# Side-chain swaps in a nanobody modelled against L-rhamnose mutarotase

Target, L-rhamnose mutarotase from Blautia: MKRFGEVIKVKPEKFEEYKKLHNEIWPSIVQKQKEANMQNFTIFYRDGYLFKYFEYVGDNYEEDMKKLAADEENKRWLTFTDPCQEPVETAGEQEWWAPMENIFHIL

Starting nanobody, numbered sequentially along the chain: QVQLQESGGGLVQAGGSLRLSCAASGSDISNYLTTWYRQAPGKQREWVATMLISGRLFYASSVEGRFTLSRDNAKNTVYLQMNSLKPEDTAVYYCNLLRGPRDYWGQGTQVTVSS

Here is the predicted structure of the unmutated complex.
Amino acid sequence: MKRFGEVIKVKPEKFEEYKKLHNEIWPSIVQKQKEANMQNFTIFYRDGYLFKYFEYVGDNYEEDMKKLAADEENKRWLTFTDPCQEPVETAGEQEWWAPMENIFHIL
Amino acid sequence: QVQLQESGGGLVQAGGSLRLSCAASGSDISNYLTTWYRQAPGKQREWVATMLISGRLFYASSVEGRFTLSRDNAKNTVYLQMNSLKPEDTAVYYCNLLRGPRDYWGQGTQVTVSS
Repeated sequence: MKRFGEVIKVKPEKFEEYKKLHNEIWPSIVQKQKEANMQNFTIFYRDGYLFKYFEYVGDNYEEDMKKLAADEENKRWLTFTDPCQEPVETAGEQEWWAPMENIFHIL
Repeated sequence: QVQLQESGGGLVQAGGSLRLSCAASGSDISNYLTTWYRQAPGKQREWVATMLISGRLFYASSVEGRFTLSRDNAKNTVYLQMNSLKPEDTAVYYCNLLRGPRDYWGQGTQVTVSS
């Protein structure tokens, strides 16, 4: 199992739209994330930032992420959510969500 | 209405290179998620590569390291640079633009790689 924490900004004028999208999340997106071996996928909000946490329980993360990226429903979903977001200032050039360092965990 | 024109296909020997173009008119291509697909005779359409609206790039394992997506906003065009081509890359290549309920396709461009 691997634990991921990531951060991005949400555009202030898009935050209510972003929340509504997730309140009305498509069942197919939930299923596709499960098929990609993701669990406990959670997004927190504070002060203009979105904080994503999820766990990966698969055997090949790169292949699972490629399958997710190729999925027609997942691609269409991201065309609704990506325009609501903007990367944090410290995000790398190839990053949208910026990874956060995992500094502490207790079982 | 968005219109797409693919170009850059042709006949090339194995190991060669081609650059495919997907030129859009009627809308700014940077507002869309762009995907290249390919379809060989008798086979189902295969995902090749995607550029998200965010600009993040994803490639099928069969082409990663050999194919590169890029975008030229001034020309309103997305490119697929295909290097180290193999006979199994032979297919009609299609460009797709996606945003919300909107889905646009080009007519395709033939790529043939001879052994």

All structures were computed, and every statement about binding is a prediction from a modelled interface, not a measurement.

## 1. R99Y

The first round replaced R99, in the binder's CDR3, with tyrosine. The arginine had rested against P83 in a helix of the target. Predicted binding was much weaker than for the starting design, which remained the template. The variant could not be placed reliably on the target, so the tyrosine had no contacts to assess. Its rigid ring may have fitted this setting less easily than arginine's flexible chain.

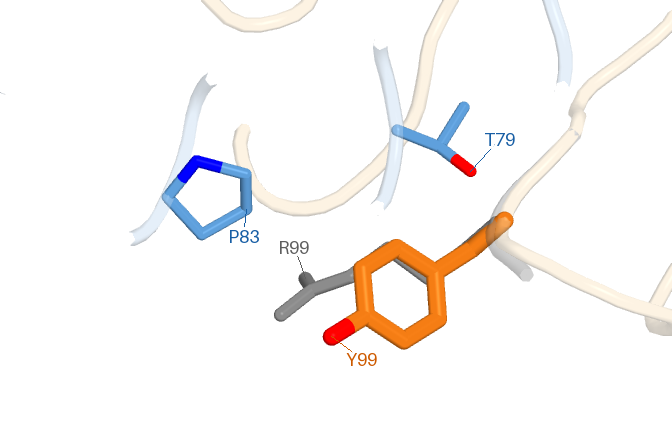
R99Y near target residues T79 and P83, with the old side chain in gray, the new one in orange and the target's residues in blue. Throughout, dashed lines are the polar contacts of just the one model drawn; the description keeps to bonds found in a majority of the models.

## 2. R99M

The same arginine, with its contact to the target's P83, was swapped for methionine. Predicted affinity again fell sharply, and the template was kept. No dependable complex emerged. Methionine is long and flexible but uncharged, so flexibility alone appeared insufficient to replace arginine in this template.

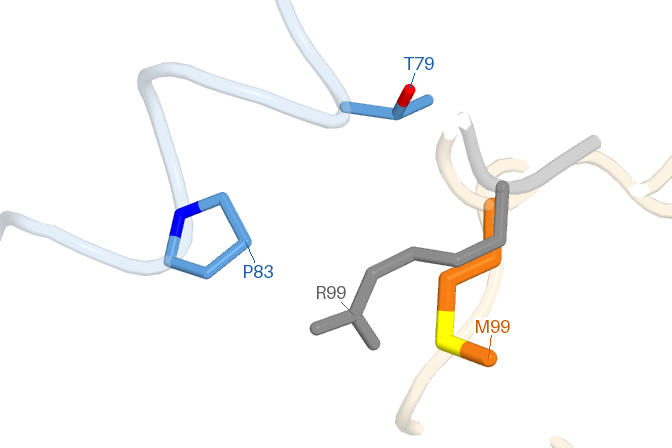
R99M beside T79 and P83 of the target.

## 3. L98E

Binder L98, also in CDR3, lay against the target's K75, R76 and T79 and was changed to glutamate. The result was far weaker predicted binding, and the swap was discarded. The position of the variant on the target was uncertain. Although a nearby lysine and arginine might seem to invite an acid, leucine probably covered the nonpolar stems of their side chains, where a carboxylate would be costly to bury.

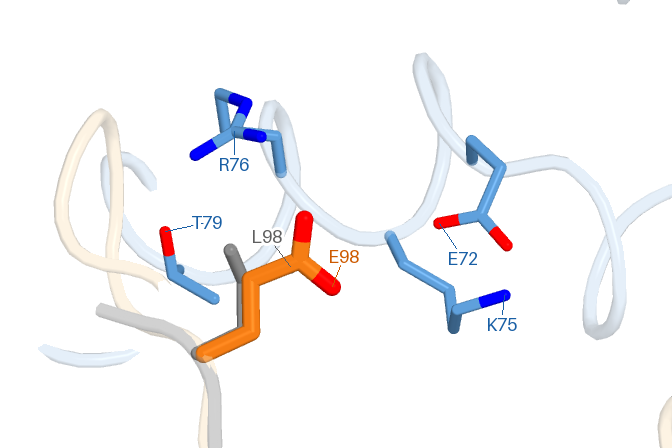
L98E, with the variant laid onto the template's pose near target K75, R76 and T79.

## 4. L57I

In the binder's CDR2, L57 had no consistent contact with the target and was replaced by its isomer, isoleucine. Predicted binding was stronger, and the variant became the template. I57 made no lasting contact either, so the contacts did not explain the gain. An indirect effect was possible: β-branched residues favor an extended backbone, which might have steadied the neighboring binder residues R56 and F58.

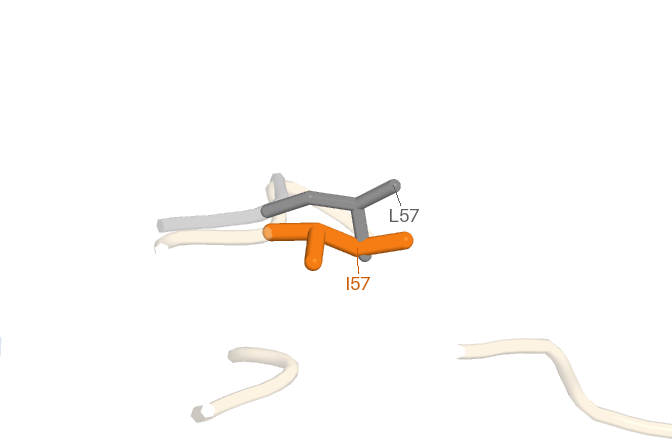
L57I, with no target residue close enough to be drawn.

## 5. R99Y

Tyrosine was tried at binder position 99 in the template carrying L57I, where arginine still leaned on the target's P83. Predicted affinity was much lower, and the template stood. This time the tyrosine could be located, but it only grazed target T79 and P83. In this background, the ring seemed unable to reproduce the arginine's closer fit.

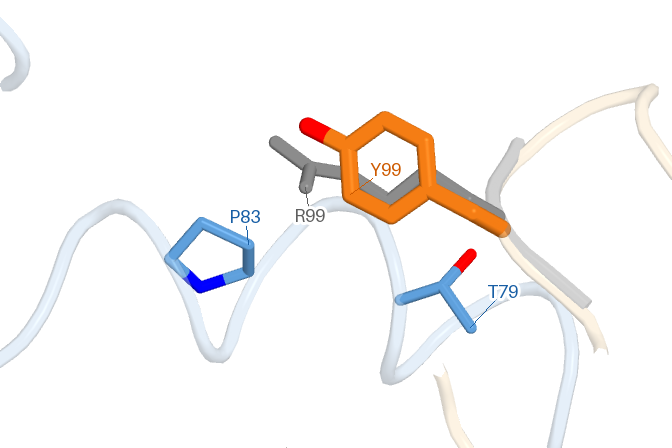
R99Y with the target's T79 and P83.

## 6. S54I

S54 of the binder's CDR2, which touched W96 in a target loop, was swapped for isoleucine. Predicted binding was essentially unchanged, so the template retained serine. I54 kept the contact with W96 and also reached target D82. Any benefit from extra nonpolar surface against the tryptophan may have been offset by crowding a carboxylate that prefers water or polar partners.

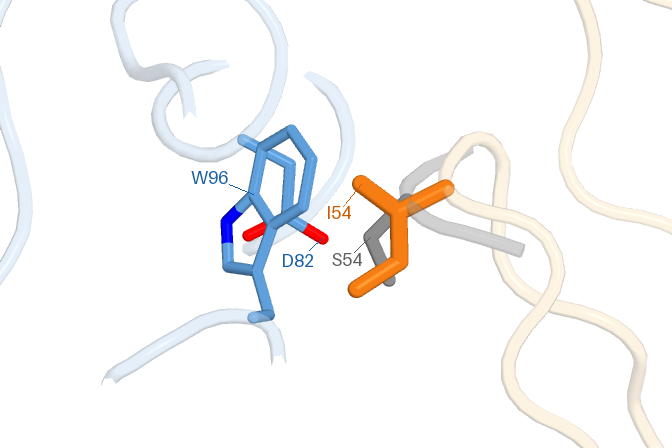
S54I alongside target residues D82 and W96.

## 7. I53G

Binder I53, in CDR2, sat against the target's T79 and P83. Its side chain was removed by a swap to glycine. A large drop in predicted affinity followed, and the swap was not kept. The model gave no trustworthy arrangement of the two proteins. Glycine presumably left the threonine methyl group and proline ring uncovered, and it may also have loosened the CDR2 backbone.

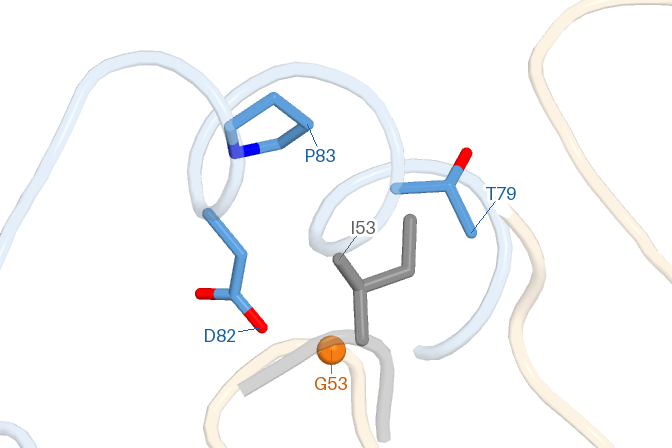
I53G, with the variant placed on the template's pose near target T79, D82 and P83.

## 8. R56E

This round reversed the charge of R56, a binder CDR2 residue in light contact with the target's loop residues Q94 and W96. The glutamate variant had far weaker predicted binding and was set aside. Its binding mode was unresolved. Arginine can interact favorably with a tryptophan ring, and the target's Q94 is flanked in sequence by glutamates, so an acid may have been poorly suited to this loop.

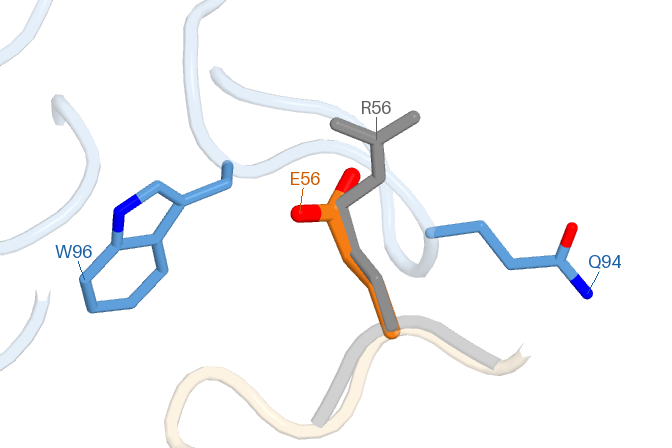
R56E, with the variant overlaid on the template's pose beside target Q94 and W96.

## 9. I53L

Binder I53, still in contact with target T79 and P83, was changed to leucine. Predicted affinity rose, and the new template carried both I53L and L57I. L53 touched the same target residues, while the binder's R99 lost its close contact with P83. Leucine branches farther from the backbone than isoleucine and may have matched this patch more closely. Together with the glycine result, this suggested that both nonpolar bulk and its shape mattered here.

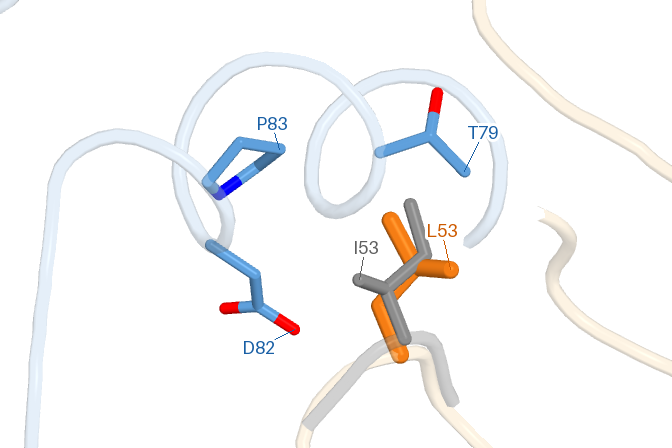
I53L next to T79, D82 and P83 of the target.

## 10. P101K

P101, in the binder's CDR3, brushed the target's R76 and F80 and was replaced by lysine. Predicted binding weakened greatly, leaving the template as it was. The variant did not settle into a credible complex. Proline may have held the loop in a shape that let binder G100 form backbone hydrogen bonds to target R76 and T79. Lysine would also have brought positive charge close to R76.

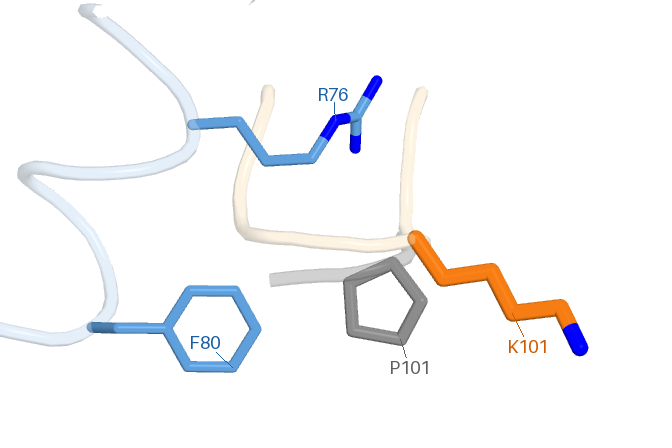
P101K, with the variant set onto the template's pose near target R76 and F80.

## 11. R99Y

R99Y was introduced into the template containing I53L, in which the binder's arginine only skimmed target T79 and P83. Predicted affinity stayed about level, and the template was retained. Y99 lay against P83. The contrast with rounds 1 and 5 suggested that the cost of this swap depended on its surroundings: once L53 was present and R99 had lost its close contact, there may have been less to lose by replacing it.

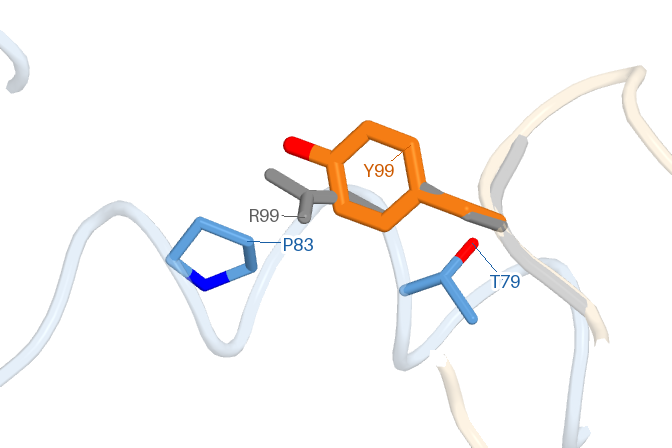
R99Y in the vicinity of target T79 and P83.

## 12. L53M and P101A

Two binder swaps were made together: L53M, at the CDR2 residue covering target T79 and P83, and P101A, at the CDR3 residue lightly touching target R76 and F80. The pair gave much weaker predicted binding, and neither was carried forward. M53 preserved the leucine's contacts, whereas A101 kept only a marginal contact with R76. A more mobile side chain at 53, a less constrained CDR3, or both could have been responsible; neither swap was tested alone.

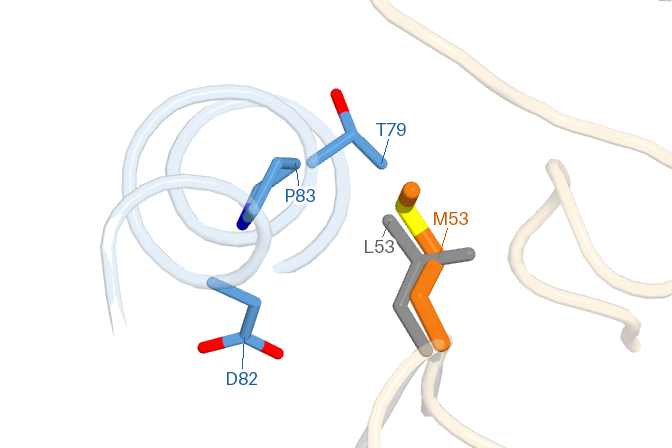
L53M with target residues T79, D82 and P83.

## 13. F58I

Binder F58, in CDR2, lay against the target's helical A69 and was swapped for isoleucine. Predicted affinity was far lower, so phenylalanine stayed. I58 still touched A69, but other contacts disappeared: the hydrogen bond from binder Y37 to target E72, and the packing of binder W47 with target A69 and binder L52 with target L78. The broad aromatic ring therefore seemed to help seat the helix against the surrounding binder surface.

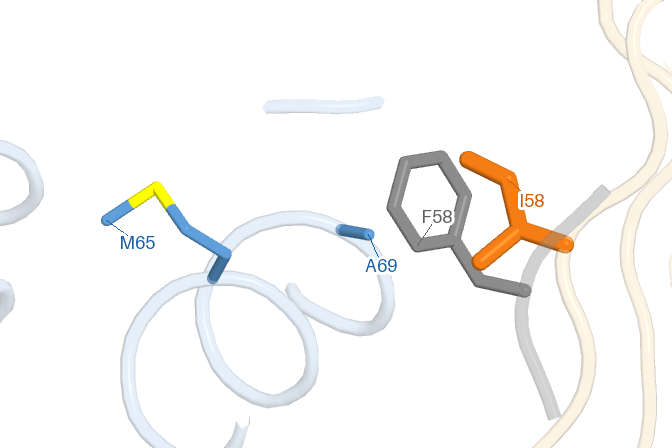
F58I near the target's M65 and A69.

## 14. L33A and L52F

This round combined L33A in the binder's CDR1 with L52F in its CDR2. L33 had contacted target K75 and T79, and L52 had contacted target L78. Predicted binding strengthened, and both swaps entered the template. A33 retained only a faint contact with T79, while F52 spread across A69, K75 and L78. The smaller residue may have made room for the ring, which took up contact with K75. Because the swaps came together, neither could be credited separately.

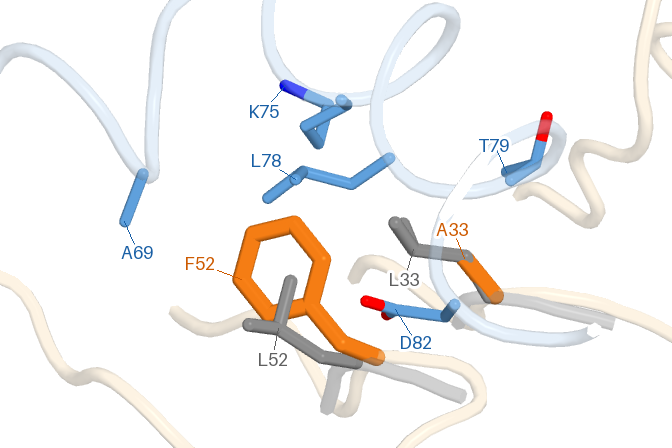
L52F and L33A with target residues A69, K75, L78, T79 and D82.

## 15. L98H

Histidine replaced the binder's L98, which still nestled against target K75, R76 and T79. This brought a steep fall in predicted affinity, and the template was unchanged. No reliable placement was obtained. As with glutamate in round 3, a polar group was probably a poor substitute for leucine against the hydrocarbon portions of these target residues.

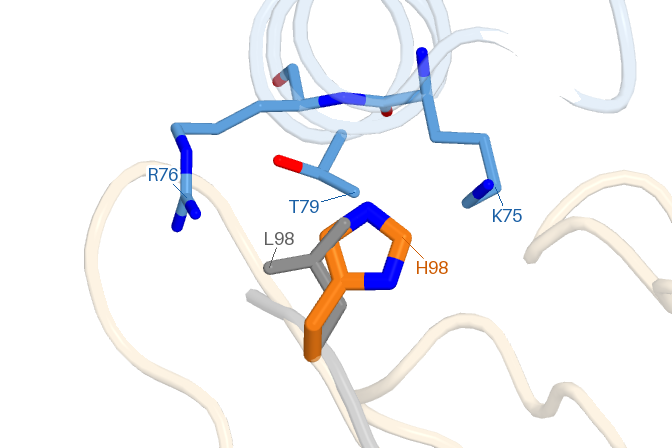
L98H, with the variant superimposed on the template's pose near target K75, R76 and T79.

## 16. L98E

L98E was tested in the template carrying L33A and L52F, again removing the binder leucine that met target K75, R76 and T79. Predicted binding was much weaker, and leucine was retained. The nanobody adopted a different pose, in which E98 had no persistent contact with the target. This supported the inference that the original arrangement depended on a nonpolar residue at 98.

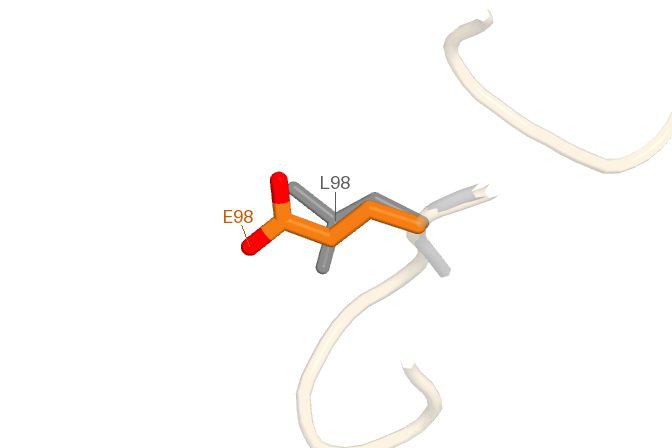
L98E, with the earlier binder laid onto the new pose and no target residue close enough to be drawn.

## Final design and the target's preferences

The best design was the template from round 14, carrying L33A, L52F, I53L and L57I. Its predicted binding was far stronger than that of the starting nanobody, and its interface was modelled with confidence.

Final sequence: QVQLQESGGGLVQAGGSLRLSCAASGSDISNYATTWYRQAPGKQREWVATMFLSGRIFYASSVEGRFTLSRDNAKNTVYLQMNSLKPEDTAVYYCNLLRGPRDYWGQGTQVTVSS

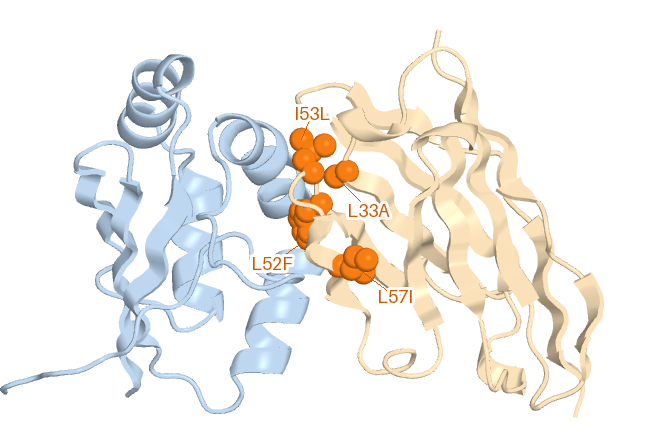
The whole final complex, with the target in pale blue, the binder in pale orange and side chains that differ from the start as orange spheres.

The predictions favored close nonpolar coverage of the target's helical surface from A69 to P83. On the binder, this meant leucine at 98 against target K75, R76 and T79, leucine at 53 against T79 and P83, and phenylalanine at 58 against A69. Phenylalanine at 52, reaching A69, K75 and L78, was favored in combination with alanine at 33. Away from the contacts, isoleucine was preferred to leucine at 57.

Positions that were never varied completed the modelled interface. Binder Y37 hydrogen-bonded to target E72 and K75, S61 to E63 and K66, and the G100 backbone to R76 and T79. Binder D103 and E64 formed salt bridges with target R76 and K66, respectively, although E64 also lay near the like-charged E62. Binder W47 covered target K66, A69 and A70, and T50 touched K75.

The predictions argued against polar or acidic residues at binder position 98, glycine at 53, isoleucine in place of the ring at 58, and an acid in place of R56 beside target W96. They favored keeping proline at 101, and arginine at 99, where tyrosine was tolerated only after I53L. Extra bulk at 54 brought no gain. Above all, they favored nonpolar side chains shaped to the helix, even beside its charged K75 and R76.